# Tuning a nanobody against a Succinimonas STAS domain-containing protein

Target, a STAS domain-containing protein from Succinimonas: MDITITENDTHTLMAVSGRIDAITSPDLDAKFNEYHENARKKAAKLPVVLDLSQAEYISSAGLRSVLKMAKTCNAEKNRLLICGIQPLVYEVFRISGFVSILTIVNTREDALAML

Starting nanobody, numbered sequentially along the chain: QVQLQESGGGLVQAGGSLRLSCAASGNISSIQAMGWYRQAPGKERELVASITKDGNINYADSVKGRFTISRDNAKNTVYLQMNSLKPEDTAVYYCAALVLTNDNPGGLFKIIVPYWGQGTQVTVSS

Modelled complex:
Amino acid sequence: MDITITENDTHTLMAVSGRIDAITSPDLDAKFNEYHENARKKAAKLPVVLDLSQAEYISSAGLRSVLKMAKTCNAEKNRLLICGIQPLVYEVFRISGFVSILTIVNTREDALAML
Amino acid sequence: QVQLQESGGGLVQAGGSLRLSCAASGNISSIQAMGWYRQAPGKERELVASITKDGNINYADSVKGRFTISRDNAKNTVYLQMNSLKPEDTAVYYCAALVLTNDNPGGLFKIIVPYWGQGTQVTVSS
């Protein structure tokens, strides 16, 4: 699993590739927490775009990590948009019954259009 | 369901201007954002400009200062004023509406889907 974070004027792009499972989700948690602490020092409330277009697999542990990210963003009144979810990964999101704090768009460009 | 009707494309010399328009009809209340995307030959479709229902405006870096998006709420129409056009702006321009779908079991999360116009060609000659 690889994670890249790109900051710009309008949003933070967090792109994830590979598998988000019980083995790799702690790395996702750690990367987001590092970003979040640095962003708090800047006092910048830029929207976060989580791009899952290269994420081939997600487990229940991976879903919990995404939910934690969403709860953290929501508590700071910061937006999180999720884009690029592959069909099989999307099915895991759908059957999990995740809470209404998730906003799902089709593509990264659609996420940008919503900012 | 949302329908989009685009107009205003064409051929123009570099440095010239064009104005695109896109009228939305159907389930207007579900639209969260409208905007313009473009696709040049051999390239992926990219966002050019958008306006959200709350009035937030976003531009691609390549068009900032040259393009202006605006909205007429009474006509449910968005406009893209394209000034100082460059050959690099040559593409098919698609109007898009980003729509909150009601096909969300139990309201457990928000799903936003795009509706597209048919596209209009913009060609900028040098």

All structures and outcomes here are computed predictions, scored at the binding interface, rather than measurements.

## 1. I112T

Q: What happens when I112T puts threonine into the nanobody's CDR3 loop?

A: Predicted affinity falls sharply. I112 lies against target V105 and M114 and forms a backbone hydrogen bond with target I104, whereas the variant has no reliable placement. Threonine retains the backbone groups, so the likely problem is its smaller, more polar side chain.

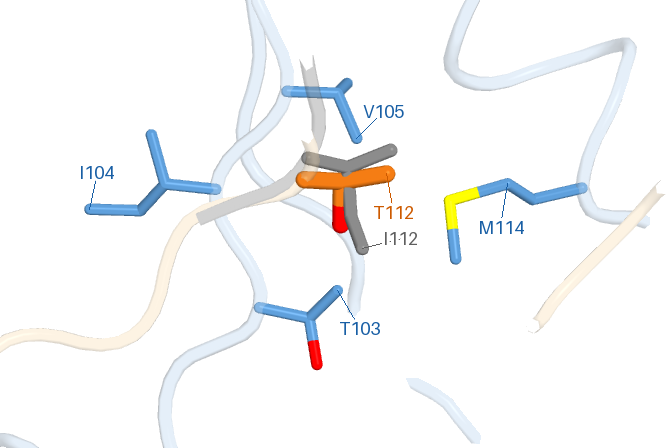
I112T beside target T103, I104, V105 and M114, with the old side chain gray, the new one orange and target residues blue. The close-ups each come from a single predicted structure, whose polar contacts are dashed; some don't hold up in repeat predictions, and the text doesn't count them.

## 2. I111P

Q: How does the neighboring CDR3 replacement I111P fare?

A: Predicted binding is stronger, and this variant becomes the running best. Both side chains only graze target Y90 and I104, but other contacts shift. Binder D103 gains a hydrogen bond to target Y90, binder F109 trades target L102 for Y90, and binder K110 releases target L102 and T103. Proline restricts the backbone, so it may favor a better-fitting loop shape.

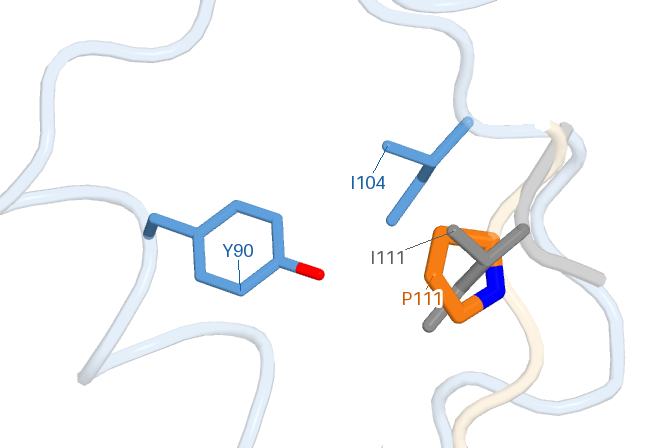
I111P beside target Y90 and I104.

## 3. N58E

Q: What does a negative charge in CDR2, from N58E, do?

A: It is predicted to diminish binding greatly. Binder N58 rests on target L115 and hydrogen-bonds to its backbone; with glutamate, the complex becomes uncertain. Glutamate is longer and lacks asparagine's hydrogen-bond donor, which may suit this spot poorly.

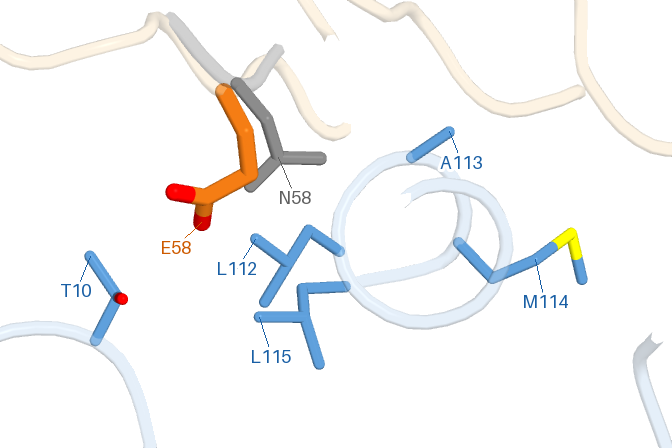
N58E, overlaid on the earlier design's pose, near target T10 and L112 to L115.

## 4. N56I

Q: And if N56I makes a nearby CDR2 position hydrophobic?

A: Predicted binding is far weaker, and no dependable binding mode emerges. In the running best, N56 only brushes target L115, so its contacts do not explain so large a loss.

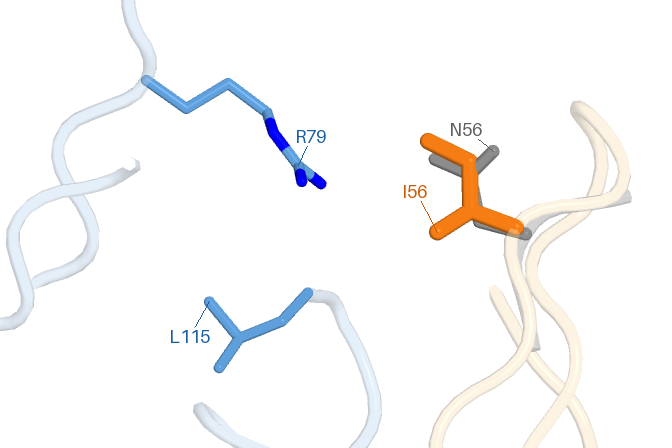
N56I beside target R79 and L115.

## 5. L100P and N104S

Q: What comes of pairing L100P with N104S in CDR3?

A: Predicted affinity rises, and both replacements join the running best. Binder position 100 has no lasting target contact before or after, while position 104 continues to skim target R94. Elsewhere, binder N58 moves its hydrogen bond from the backbone of target L115 to that of L112. The benefit may be indirect, and neither replacement can be credited alone.

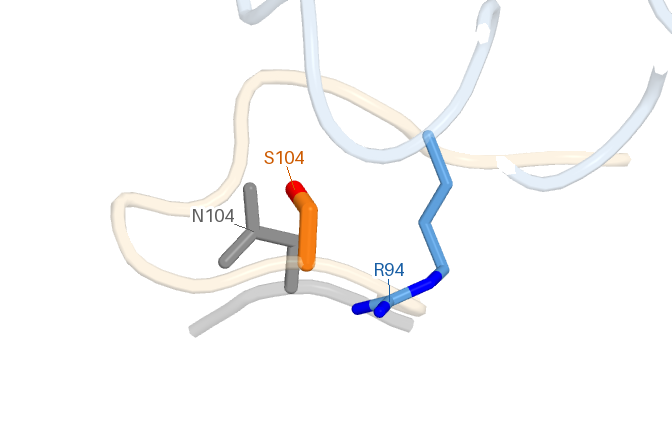
N104S beside target R94.

## 6. I57T and P111R

Q: How does a variant with I57T in CDR2 and P111R in CDR3 compare?

A: It is inferior by the score. Neither residue at binder position 57 steadily engages the target. Arginine exchanges proline's contact with target I104 for packing against target Y90 and a hydrogen bond to N106. Binder K110 gains backbone bonds, but binder D103 and F109 lose packing with target Y90 and V99, respectively. Losing proline's rigidity may outweigh the new bonds, though I57T could contribute.

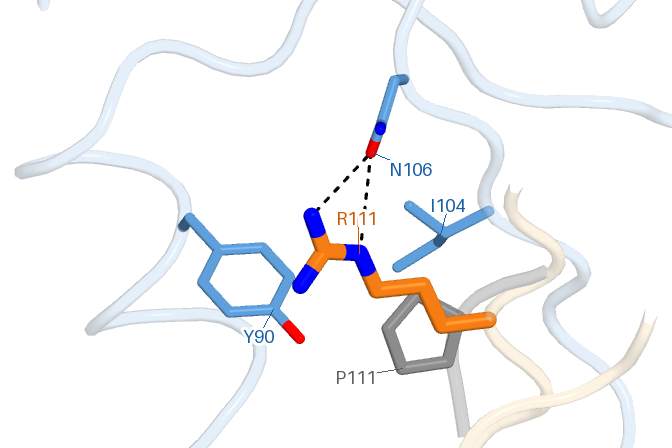
P111R among target Y90, I104 and N106.

## 7. L98Y

Q: What follows when L98Y brings an aromatic ring to the start of CDR3?

A: Predicted affinity decreases. Like leucine, tyrosine contacts target D110, A113 and M114, and it adds a hydrogen bond to D110. However, binder Y37 loses its own bond to D110, and binder L47 leaves target L112. The larger ring seems to gain its bond at its neighbors' expense.

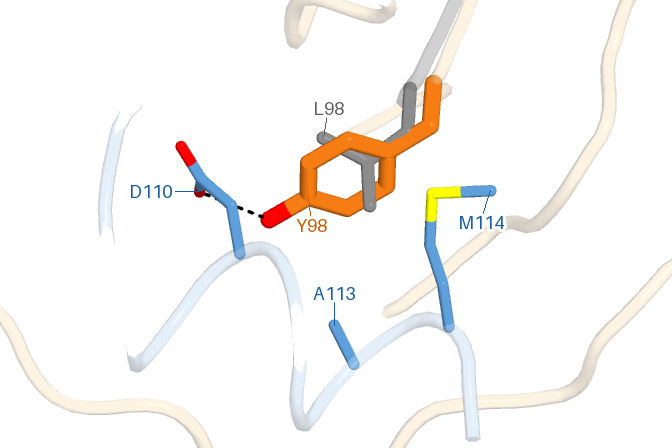
L98Y beside target D110, A113 and M114.

## 8. D103W and I112A

Q: D103W enlarges one CDR3 side chain while I112A shrinks another. What is the result?

A: The variant is far inferior by the score and cannot be placed reliably. The replacements remove the side chain that hydrogen-bonds to target Y90 and most of the one covering target V105 and M114. Given I112T, alanine is a plausible cause, but tryptophan's share is unknown.

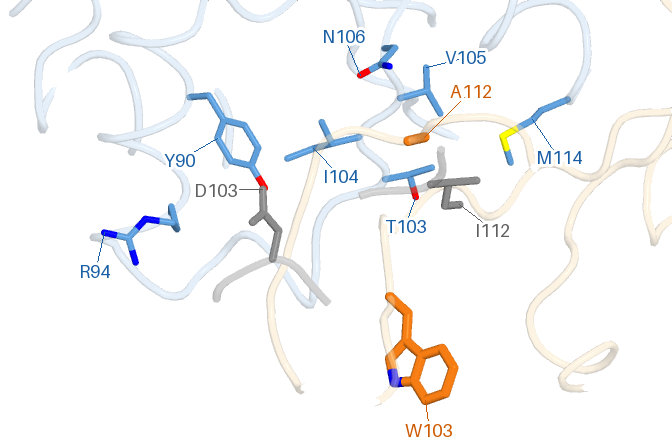
I112A and D103W with target residues including Y90, R94, I104, V105 and M114.

## 9. L108M

Q: Does L108M, exchanging one hydrophobic CDR3 residue for another, matter?

A: Predicted affinity is about the same, so the running best keeps leucine. Binder L108 sits against target G97 and shares a backbone hydrogen bond with target S100. Methionine makes only glancing contact with these and target V99, suggesting that leucine's particular fit contributes little.

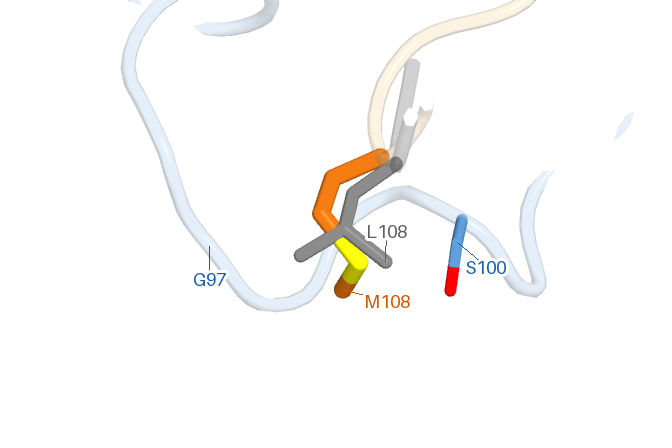
L108M beside target G97 and S100.

## 10. D103V and P114K

Q: What do D103V and P114K, both in CDR3, do together?

A: They are predicted to diminish binding severely, leaving the bound arrangement in doubt. In the running best, D103 hydrogen-bonds to target Y90 and P114 rests against target D110. Valine cannot make that side-chain bond, and flexible lysine may fit poorly despite a charge complementary to D110. Either could be responsible.

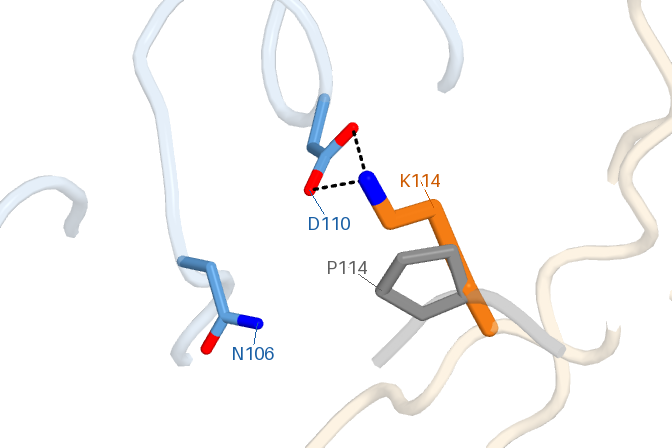
P114K beside target N106 and D110.

## 11. S50Y

Q: How does the design respond to S50Y in CDR2?

A: Predicted affinity falls steeply. The small binder S50 nestles against target A113 and hydrogen-bonds to its backbone, while the variant yields no trustworthy complex. Tyrosine also has a hydroxyl, but carries it on a ring that probably cannot fit here.

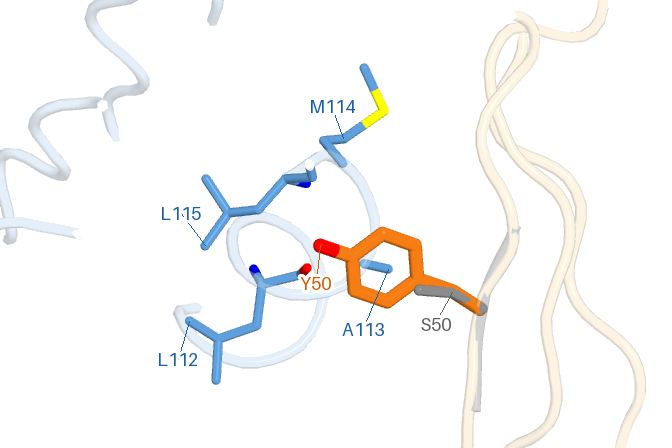
S50Y, overlaid on the earlier design's pose, near target L112 to L115.

## 12. A33V and P111I

Q: What if A33V in CDR1 accompanies P111I, which restores the original CDR3 residue?

A: Predicted binding is much weaker. Valine presses against target A113 and M114, which alanine hardly reaches, but binder Q32 loses target M114, binder L98 loses target A113, and binder N58 loses its bond to target L112. Isoleucine contacts target Y90 where proline meets target I104. Crowding by valine and loss of proline's constraint may both contribute.

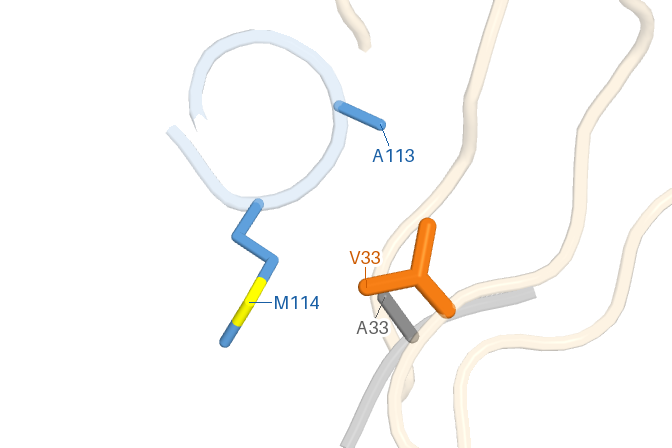
A33V beside target A113 and M114.

## 13. P114I

Q: What is the effect of P114I alone, near the end of CDR3?

A: Predicted affinity decreases greatly. Proline lies against target D110, and with isoleucine the nanobody has no convincing placement. Its compact ring or backbone constraint may be needed, which would also fit the variant containing P114K.

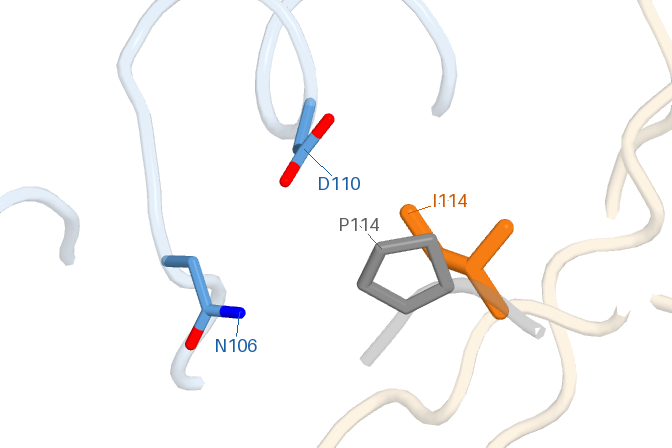
P114I beside target N106 and D110.

## 14. D103Q

Q: D103Q removes a negative charge from CDR3. Does predicted binding change?

A: It stays essentially level, and the running best retains D103. Glutamine loses aspartate's packing against target Y90 but still hydrogen-bonds to it, so the charge itself appears dispensable.

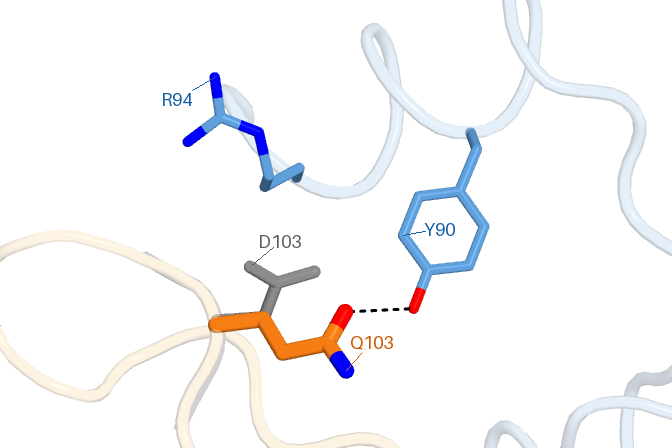
D103Q beside target Y90 and R94.

## 15. L108H

Q: What happens when L108H puts a polar ring into CDR3?

A: The replacement is predicted to boost binding and enters the running best. Histidine preserves leucine's contact with target G97 and backbone bond with target S100, and adds hydrogen bonds to the backbone of target R94 and S96. Neither leucine's nor methionine's side chain can donate such bonds, which plausibly explains the gain.

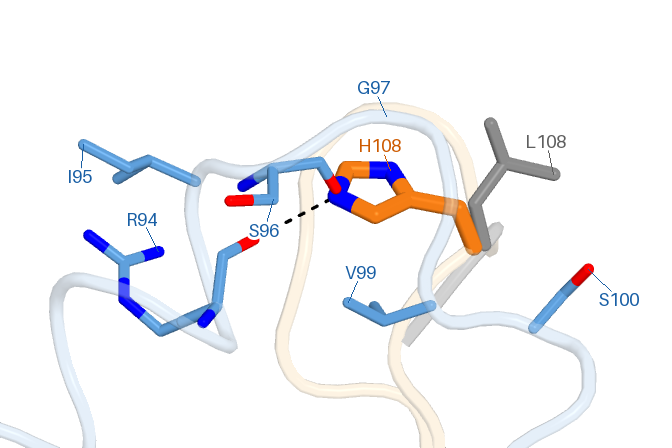
L108H among target R94 to G97, V99 and S100.

## 16. F109S and I112T

Q: How do two hydroxyl-bearing CDR3 replacements, F109S and I112T, fare?

A: Predicted binding is far weaker, with no credible docking arrangement. Binder F109 spans target Y90, F93, R94, V99 and I104, a largely hydrophobic patch too broad for serine, while binder I112 covers target V105 and M114. Since I112T alone causes a large loss in the starting design, the cost of F109S remains unknown.

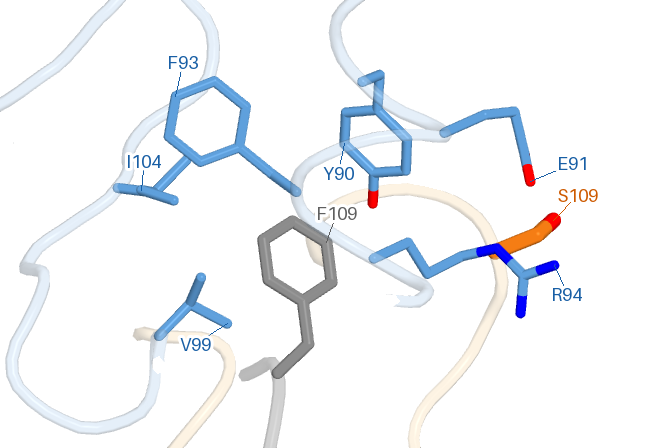
F109S, overlaid on the earlier design's pose, among target Y90, E91, F93, R94, V99 and I104.

## 17. S50D

Q: What about S50D, a short acidic side chain in CDR2?

A: By the score it is far inferior, and its position on the target is unresolved. Aspartate is larger than serine and cannot ordinarily donate a hydrogen bond to the backbone of target A113. Together with S50Y, this suggests a site suited to a small, neutral donor.

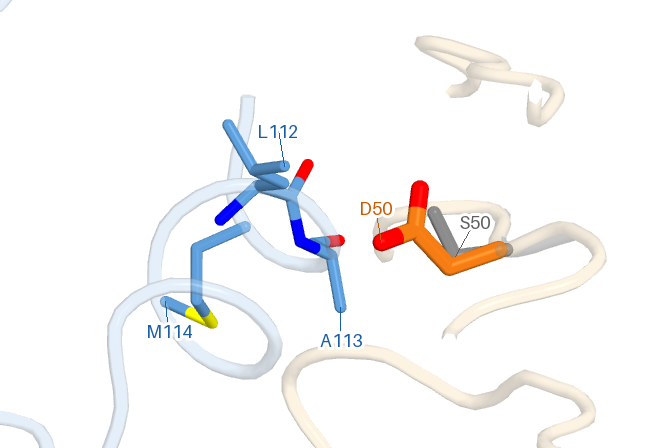
S50D, overlaid on the earlier design's pose, near target L112, A113 and M114.

## What this target wants

The best design overall combines L100P, N104S, L108H and I111P, all in CDR3, and its predicted binding is far stronger than the starting nanobody's.

Final sequence: QVQLQESGGGLVQAGGSLRLSCAASGNISSIQAMGWYRQAPGKERELVASITKDGNINYADSVKGRFTISRDNAKNTVYLQMNSLKPEDTAVYYCAALVPTNDSPGGHFKPIVPYWGQGTQVTVSS

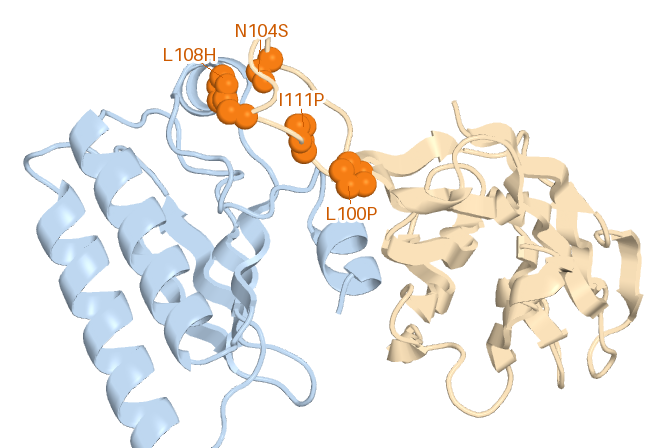
The whole final complex, with the target pale blue, the binder pale orange and side chains that differ from the start as orange spheres.

The predictions favor a CDR3 that combines hydrophobic packing with backbone hydrogen bonds. Binder F109 covers the patch around target F93, and binder I112 covers target V105 and M114. Histidine at binder position 108 suits the backbone of target R94 and S96, while either aspartate or glutamine at 103 can partner target Y90. Prolines are favored at binder positions 111 and 114, possibly for loop shape; P100 and S104 are supported only as a pair.

Along the target's final helix and chain end, E109 to L115, the predictions favor keeping the existing fit: binder Y37 and L47 in the framework, small S50, neutral polar N56 and N58, and aliphatic L98. They disfavor bulk or negative charge at binder position 50, isoleucine at 56, glutamate at 58, a smaller or more polar residue at 112, and larger side chains whose new contacts displace those of their neighbors.